User: What chemical problem does a nanobody face on the DUF5082 domain-containing protein from Acinetobacter?

Target: MSITKNQLHDRIKDLQVRAYNISEKLNNAGNKEYQSNLFIHSTGNDERMDYGVDSAWYAKLSNKNESVRDNLEVIYRTLIDNDYSDNELKILSDKLDHYTQELTAIEQEYHR

Starting nanobody: QVQLQESGGGLVQPGGSLRLSCAASGSISSFRLMGWYRQAPGKQRELVAAIILNGSTDYADSVKGRFTISRDNAKNTVYLQMNSLKPEDTAVYYCTALLREDFDLYWGQGTQVTVSS

Predicted starting complex, target first:
Amino acid sequence: MSITKNQLHDRIKDLQVRAYNISEKLNNAGNKEYQSNLFIHSTGNDERMDYGVDSAWYAKLSNKNESVRDNLEVIYRTLIDNDYSDNELKILSDKLDHYTQELTAIEQEYHR
Amino acid sequence: QVQLQESGGGLVQPGGSLRLSCAASGSISSFRLMGWYRQAPGKQRELVAAIILNGSTDYADSVKGRFTISRDNAKNTVYLQMNSLKPEDTAVYYCTALLREDFDLYWGQGTQVTVSS
Repeated sequence: MSITKNQLHDRIKDLQVRAYNISEKLNNAGNKEYQSNLFIHSTGNDERMDYGVDSAWYAKLSNKNESVRDNLEVIYRTLIDNDYSDNELKILSDKLDHYTQELTAIEQEYHR
Repeated sequence: QVQLQESGGGLVQPGGSLRLSCAASGSISSFRLMGWYRQAPGKQRELVAAIILNGSTDYADSVKGRFTISRDNAKNTVYLQMNSLKPEDTAVYYCTALLREDFDLYWGQGTQVTVSS
């Protein structure tokens, strides 16, 4: 059973949409937490944790997601003009499986 | 190990030109693609230009007609000729390469390009 370039093209597009949605969710969650921390600080209560800790956590997830997005964009651009051997298509398929697992892990870390 | 070394960045006036170079360790034929990303302060990285193994090129819409990517296989070097530079082109420019064997991106350290009057 051979892996086709068209099947991988479709998988890449689906992963790109997923990574874009993750980016939006991470940006929105980070902005919401930042605004909430600003409001609480303006009321003078200093028992709060530094909001920078939560920002660093979102930055870590965002950096992982950005790495996947950059790889997918570059790979996608090579598919339109390149011939791939069956072995190269298998290697690419395995790479996309890895990216699927990475995006799933990010989604699991991001609750709600 | 793949190492990518950029050079040619700097300060230039609007309408000016710069040429970036990226020297790669190993053979350029080991790459499916070499390209340039850029990142302006507070923005996500974006792919600016790419040249693939068969010689085809691709560009971001914002730089089409102004930027040209090329390669010199004998020198293992990729170039980005940037003409008609605008303030919005100000960014750190990163050379990138996609290996044929693993489909991972490799990155240079970046070179600053500043377009300011």

Expert: It has to cover a nonpolar patch ringed by charges, on two helices and their connecting loop. Target V74, I75, Y84, I91 and L92 offer surface to bury, while D70, R77, D81, E88 and K95 need polar partners or water. Numbering is sequential along each chain, not an antibody scheme. All structures and outcomes here are model predictions, plausible but unmeasured.

User: Each mutant is compared with the parent, the best design so far. What do N54S, D58E and T96N do to the nanobody?

Expert: Computed binding goes down. In CDR2, N54 hydrogen-bonds to the backbone of target D81, which the shorter serine hardly reaches. E58 keeps the salt bridge to target R77, and N96 only grazes target V74. The lost hydrogen bond may contribute, though no mutation is isolated.

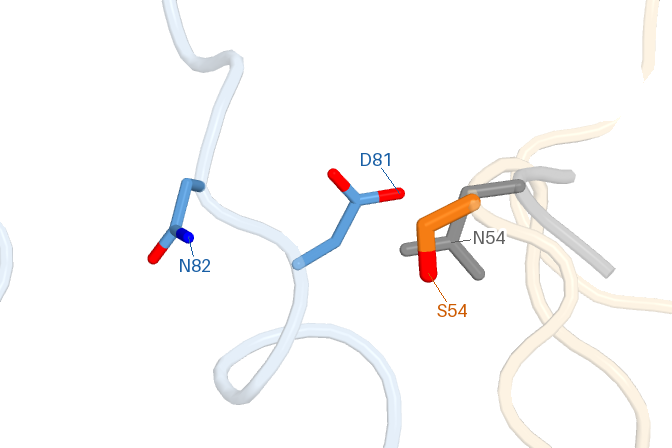
N54S near target D81 and N82, with the old side chain gray, the new one orange and target residues blue. Here and below, any dashes link polar atoms that lie close in one sampled model; the discussion ignores those that don't recur across predictions.

User: And L33V with L53S?

Expert: This pair is predicted to be beneficial and becomes the parent. V33, in CDR1, covers target V74 and T78 as leucine did. L53 had no stable contact, while serine brushes target N82. Binder R32 and I52 now reach N82, and R32 hydrogen-bonds to the backbone of target D83. Smaller side chains may let the target loop settle closer.

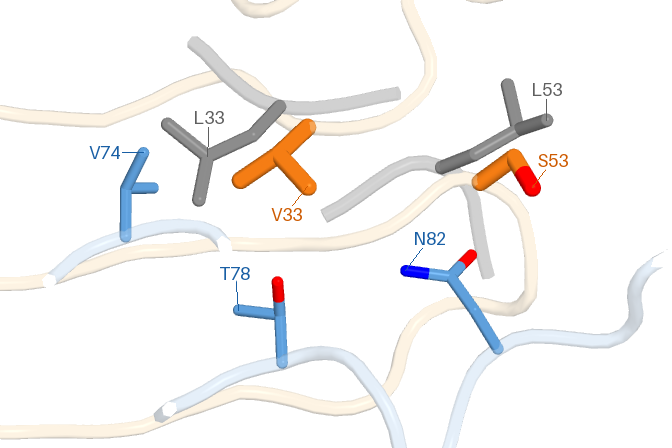
L33V and L53S beside target V74, T78 and N82.

User: What about R32K and F103N?

Expert: The mutant is a far poorer predicted binder, with no reliable placement. R32 pairs with target E88, and lysine keeps that charge. F103, in CDR3, nestles among target I75, Y84, I91 and L92, so a small polar amide there is the likelier problem.

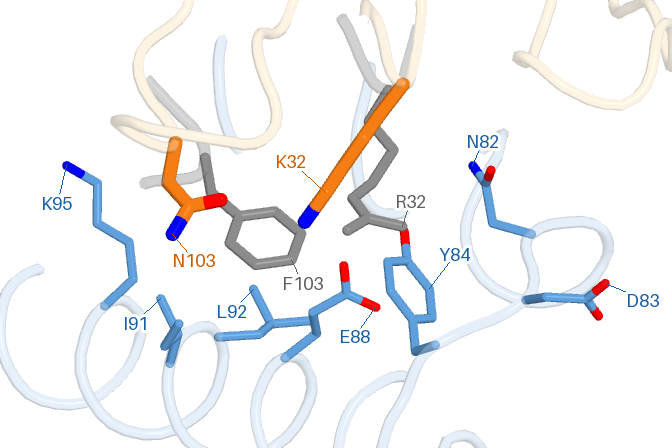
F103N and R32K, laid onto the parent's pose, near target Y84, E88, I91 and L92.

User: R32I with L98R?

Expert: Computed binding falls sharply, and the docking becomes uncertain. Isoleucine cannot form R32's salt bridge to target E88. Arginine brings a charge where L98, in CDR3, lay against target V74 and I75. Either could be costly.

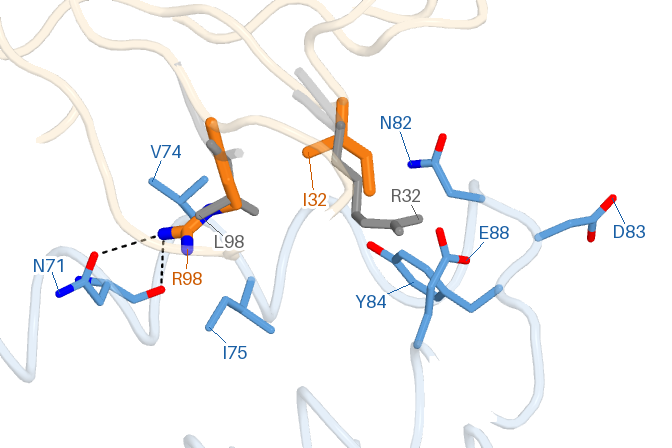
R32I and L98R near target V74, I75, Y84 and E88.

User: How do I52L, E101Y and L105Y fare?

Expert: They are predicted to be strongly deleterious, leaving no dependable pose. I52 rested against target T78, D81 and N82, E101 skimmed I91, and L105 fitted against D70, N71 and V74. A tyrosine may crowd that last spot, but the cause is unresolved.

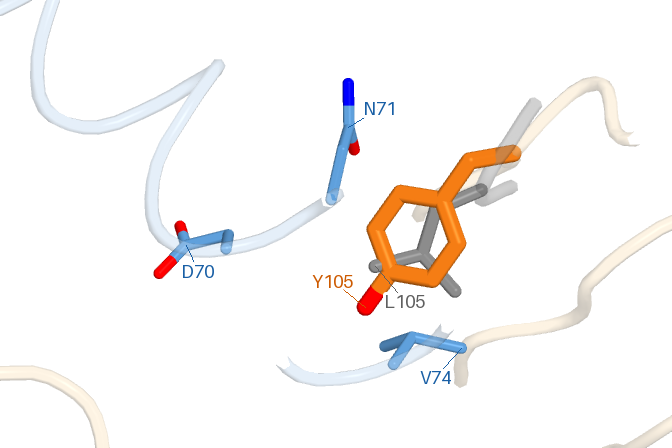
L105Y beside target D70, N71 and V74.

User: Suppose we take R32H and L105A.

Expert: That is inferior by the score. H32 keeps contact with target Y84 but loses R32's links to N82, D83 and E88. A105 retains only target N71, and framework Y37 loses its hold on target D70. Both shorter side chains give up contacts, so either may contribute.

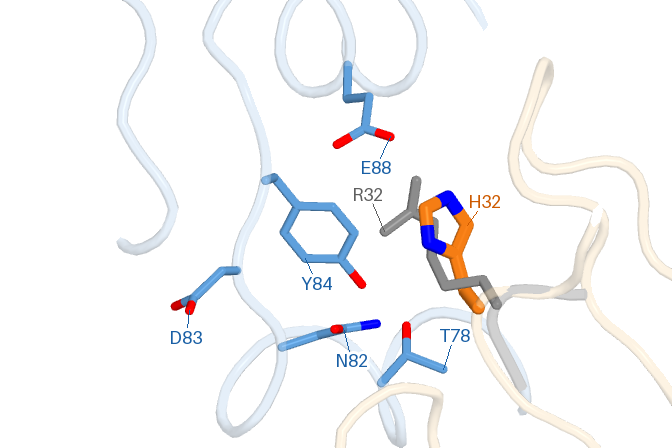
R32H near target N82, D83, Y84 and E88.

User: Y59D and L98F?

Expert: Computed binding drops. Binder position 59 bonds to target R77 through its backbone, and aspartate preserves this. F98 meets target V74 and I75 as leucine did, but binder V33 loses V74. The ring may displace its neighbor, although the added negative charge could also matter.

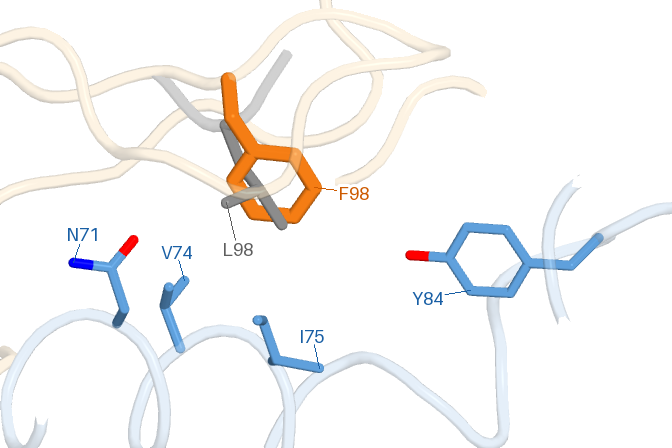
L98F beside target V74 and I75.

User: What happens with D58E and R100K?

Expert: They are predicted to be neutral, so the parent stays. E58 maintains the salt bridge to target R77, though its longer reach brings it near the like-charged D81. R100 only grazed target E88, and lysine has no lasting contact, so there seems little to lose.

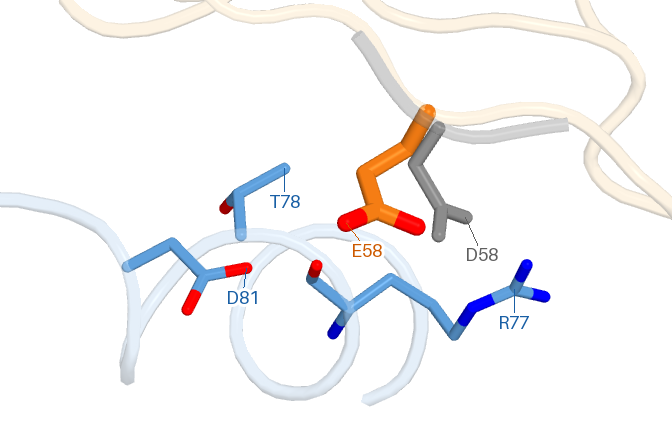
D58E near target R77, T78 and D81.

User: And V33Y with S53Q?

Expert: This is a poorer predicted binder. Y33 still covers target V74 and T78, but Q53 lacks serine's light touch on N82, and binder R32 loses N82 and D83. The extra bulk may hold the target loop away.

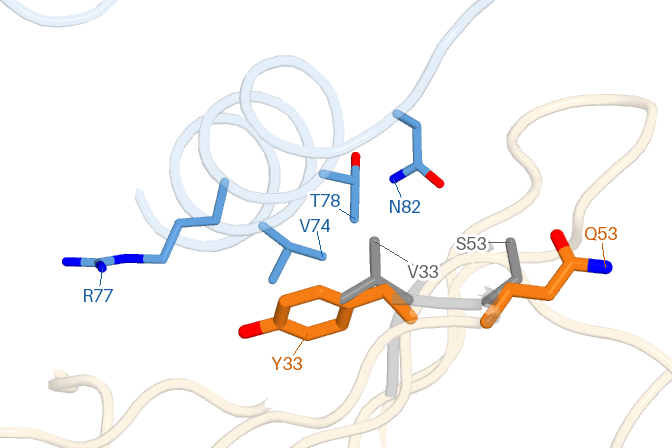
V33Y and S53Q beside target V74, T78 and N82.

User: I52Y and F103Y?

Expert: Computed binding goes far down, with no trustworthy pose. Position 52 gains a large ring where isoleucine fitted against target T78, D81 and N82. Position 103 gains a hydroxyl in the pocket of target I75, Y84, I91 and L92. Crowding at 52 is plausible, but this pair cannot separate them.

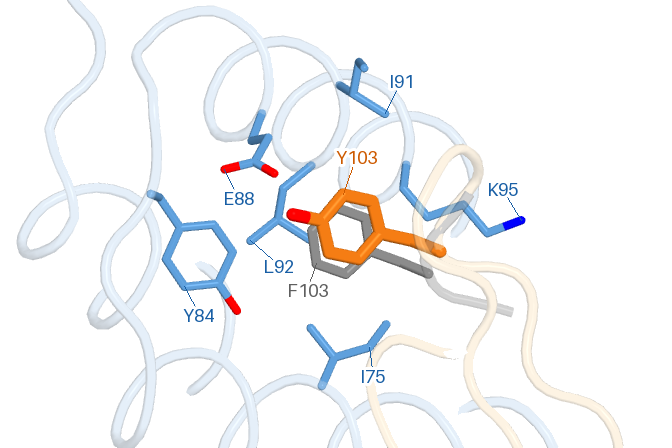
F103Y among target I75, Y84, I91 and L92.

User: What of V33L, I52L and N54G?

Expert: Together they are predicted to be deleterious. L33 keeps target V74 and T78, but L52 retains only D81, and G54 loses asparagine's hydrogen bond to the D81 backbone. Binder R32 also slips from target N82 and D83. Both mutants that replace N54 lose its bond, suggesting the amide is useful.

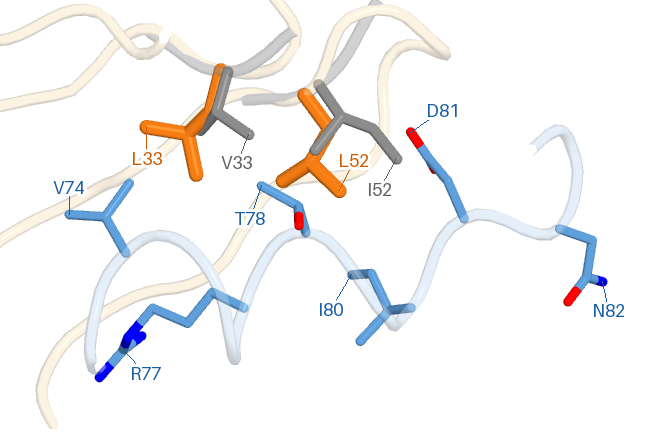
I52L and V33L near target V74, T78, D81 and N82.

User: How about Y59R with F103Y?

Expert: Computed binding is essentially unchanged, and neither is kept. R59 preserves the backbone bond to target R77. Y103 holds phenylalanine's pocket contacts, reaches target K95, and hydrogen-bonds to N71 and the E88 backbone. Tyrosine can therefore fit, which points to I52Y in the earlier pairing.

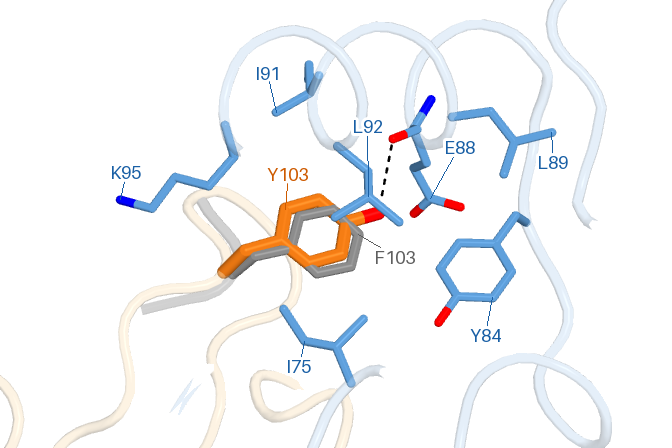
F103Y among target I75, Y84, E88, I91, L92 and K95.

User: V33L and L105N?

Expert: The mutant is level with the parent by the score and is not adopted. L33 covers the same target residues as valine. N105 gives up target D70 but stays against V74 and hydrogen-bonds to N71. A leucine-sized amide apparently suits this partly polar spot.

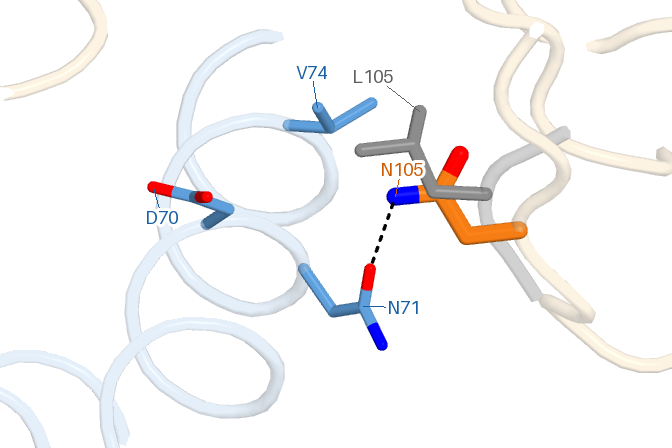
L105N beside target D70, N71 and V74.

User: What do R32K and Y59K do?

Expert: They give a better predicted binder, the new parent. K32 keeps arginine's links to target D83, Y84 and E88, and its backbone now hydrogen-bonds to N82. K59 retains the backbone bond to target R77. Added positive charge may suit this acidic target, though Y59R brought no gain in its mutant. Lysine's fit at 32 also implicates F103N in their earlier pairing.

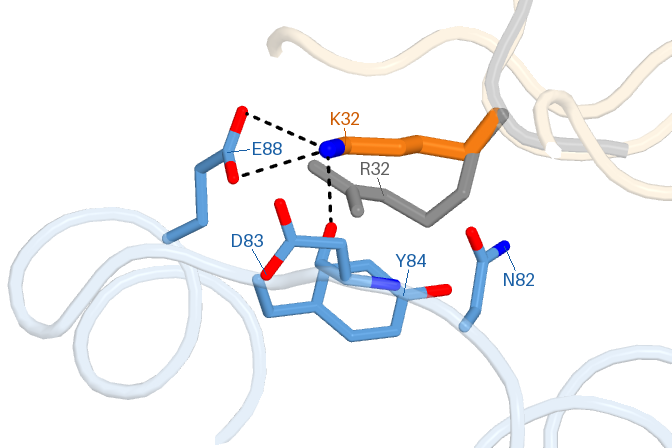
R32K near target N82, D83, Y84 and E88.

User: And K32H, I52L and R100K?

Expert: The mutant is superior by the score, and all three carry forward. H32 lies against target Y84 and E88 and keeps the backbone bond to N82. Salt bridges to E88 from both 32 and 100 disappear. L52 covers target T78, D81 and N82 like isoleucine, while binder S53 and N54 gain hydrogen bonds to N82. That network may outweigh the lost charge pairs. H32 and L52 each appeared in poorer mutants, so context seems to matter.

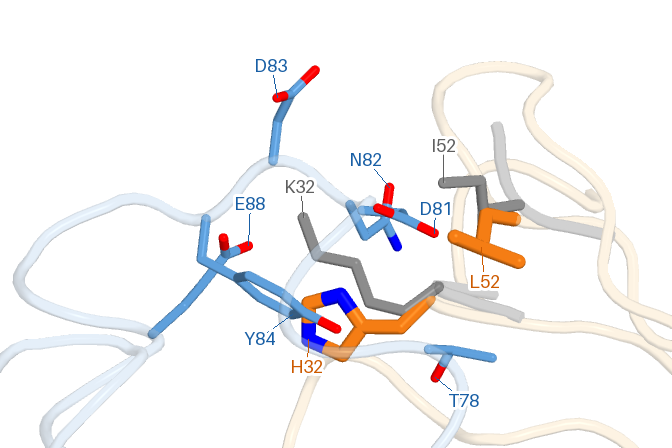
K32H and I52L near target T78, D81, N82, Y84 and E88.

User: What about H32R with K59Y?

Expert: Computed binding goes down steeply. R32 regains the salt bridge to target E88, and Y59 the backbone bond to R77 that K59 had lost. However, binder positions 32, 53 and 54 all lose hydrogen bonds to target N82. This suggests the loop network matters more than the restored contacts.

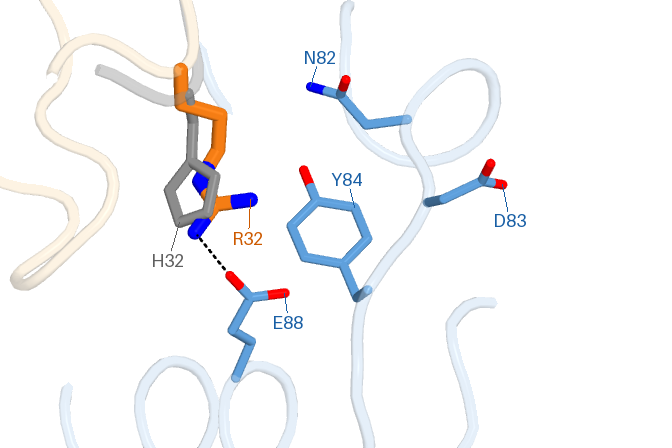
H32R near target N82, D83, Y84 and E88.

User: Which design is best overall, and what does this target want?

Expert: The best carries R32H, L33V, I52L, L53S, Y59K and R100K relative to the start. It is a far better predicted binder, with a confidently modelled interface.

Final nanobody: QVQLQESGGGLVQPGGSLRLSCAASGSISSFHVMGWYRQAPGKQRELVAAILSNGSTDKADSVKGRFTISRDNAKNTVYLQMNSLKPEDTAVYYCTALLKEDFDLYWGQGTQVTVSS

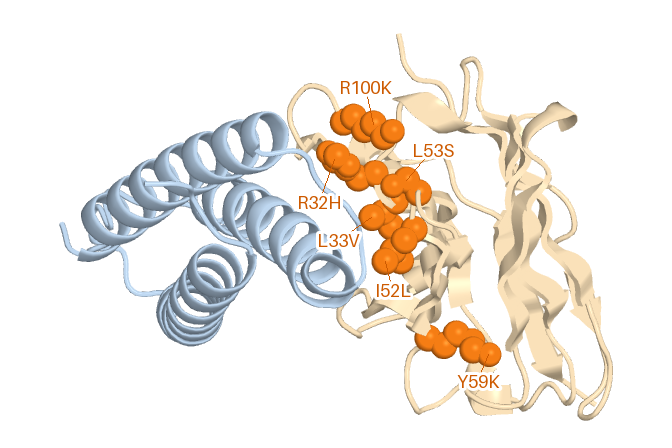
The final complex, with the target pale blue, the binder pale orange and side chains that differ from the start as orange spheres.

The predictions favor an aromatic ring at binder 103 for the pocket of target I75, Y84, I91 and L92. They favor moderate aliphatic side chains at 33, 52 and 98 along the helix bearing target V74 and T78, and leucine or asparagine at 105. Around the target's N82 loop, they favor binder S53 and N54 for hydrogen bonding, with H32 and K59 in this combination. At the rim, binder D58, R45 and D104 pair with target R77, D70 and K95, respectively, though only 58 was varied.

Since the mutations came in groups, the cautions are inferences. Avoid a small polar residue at 103, charge at 98, large rings at 33, 52, 98 or 105, and shortening 54 or 105. A salt bridge to target E88 appears less valuable than a close fit around N82.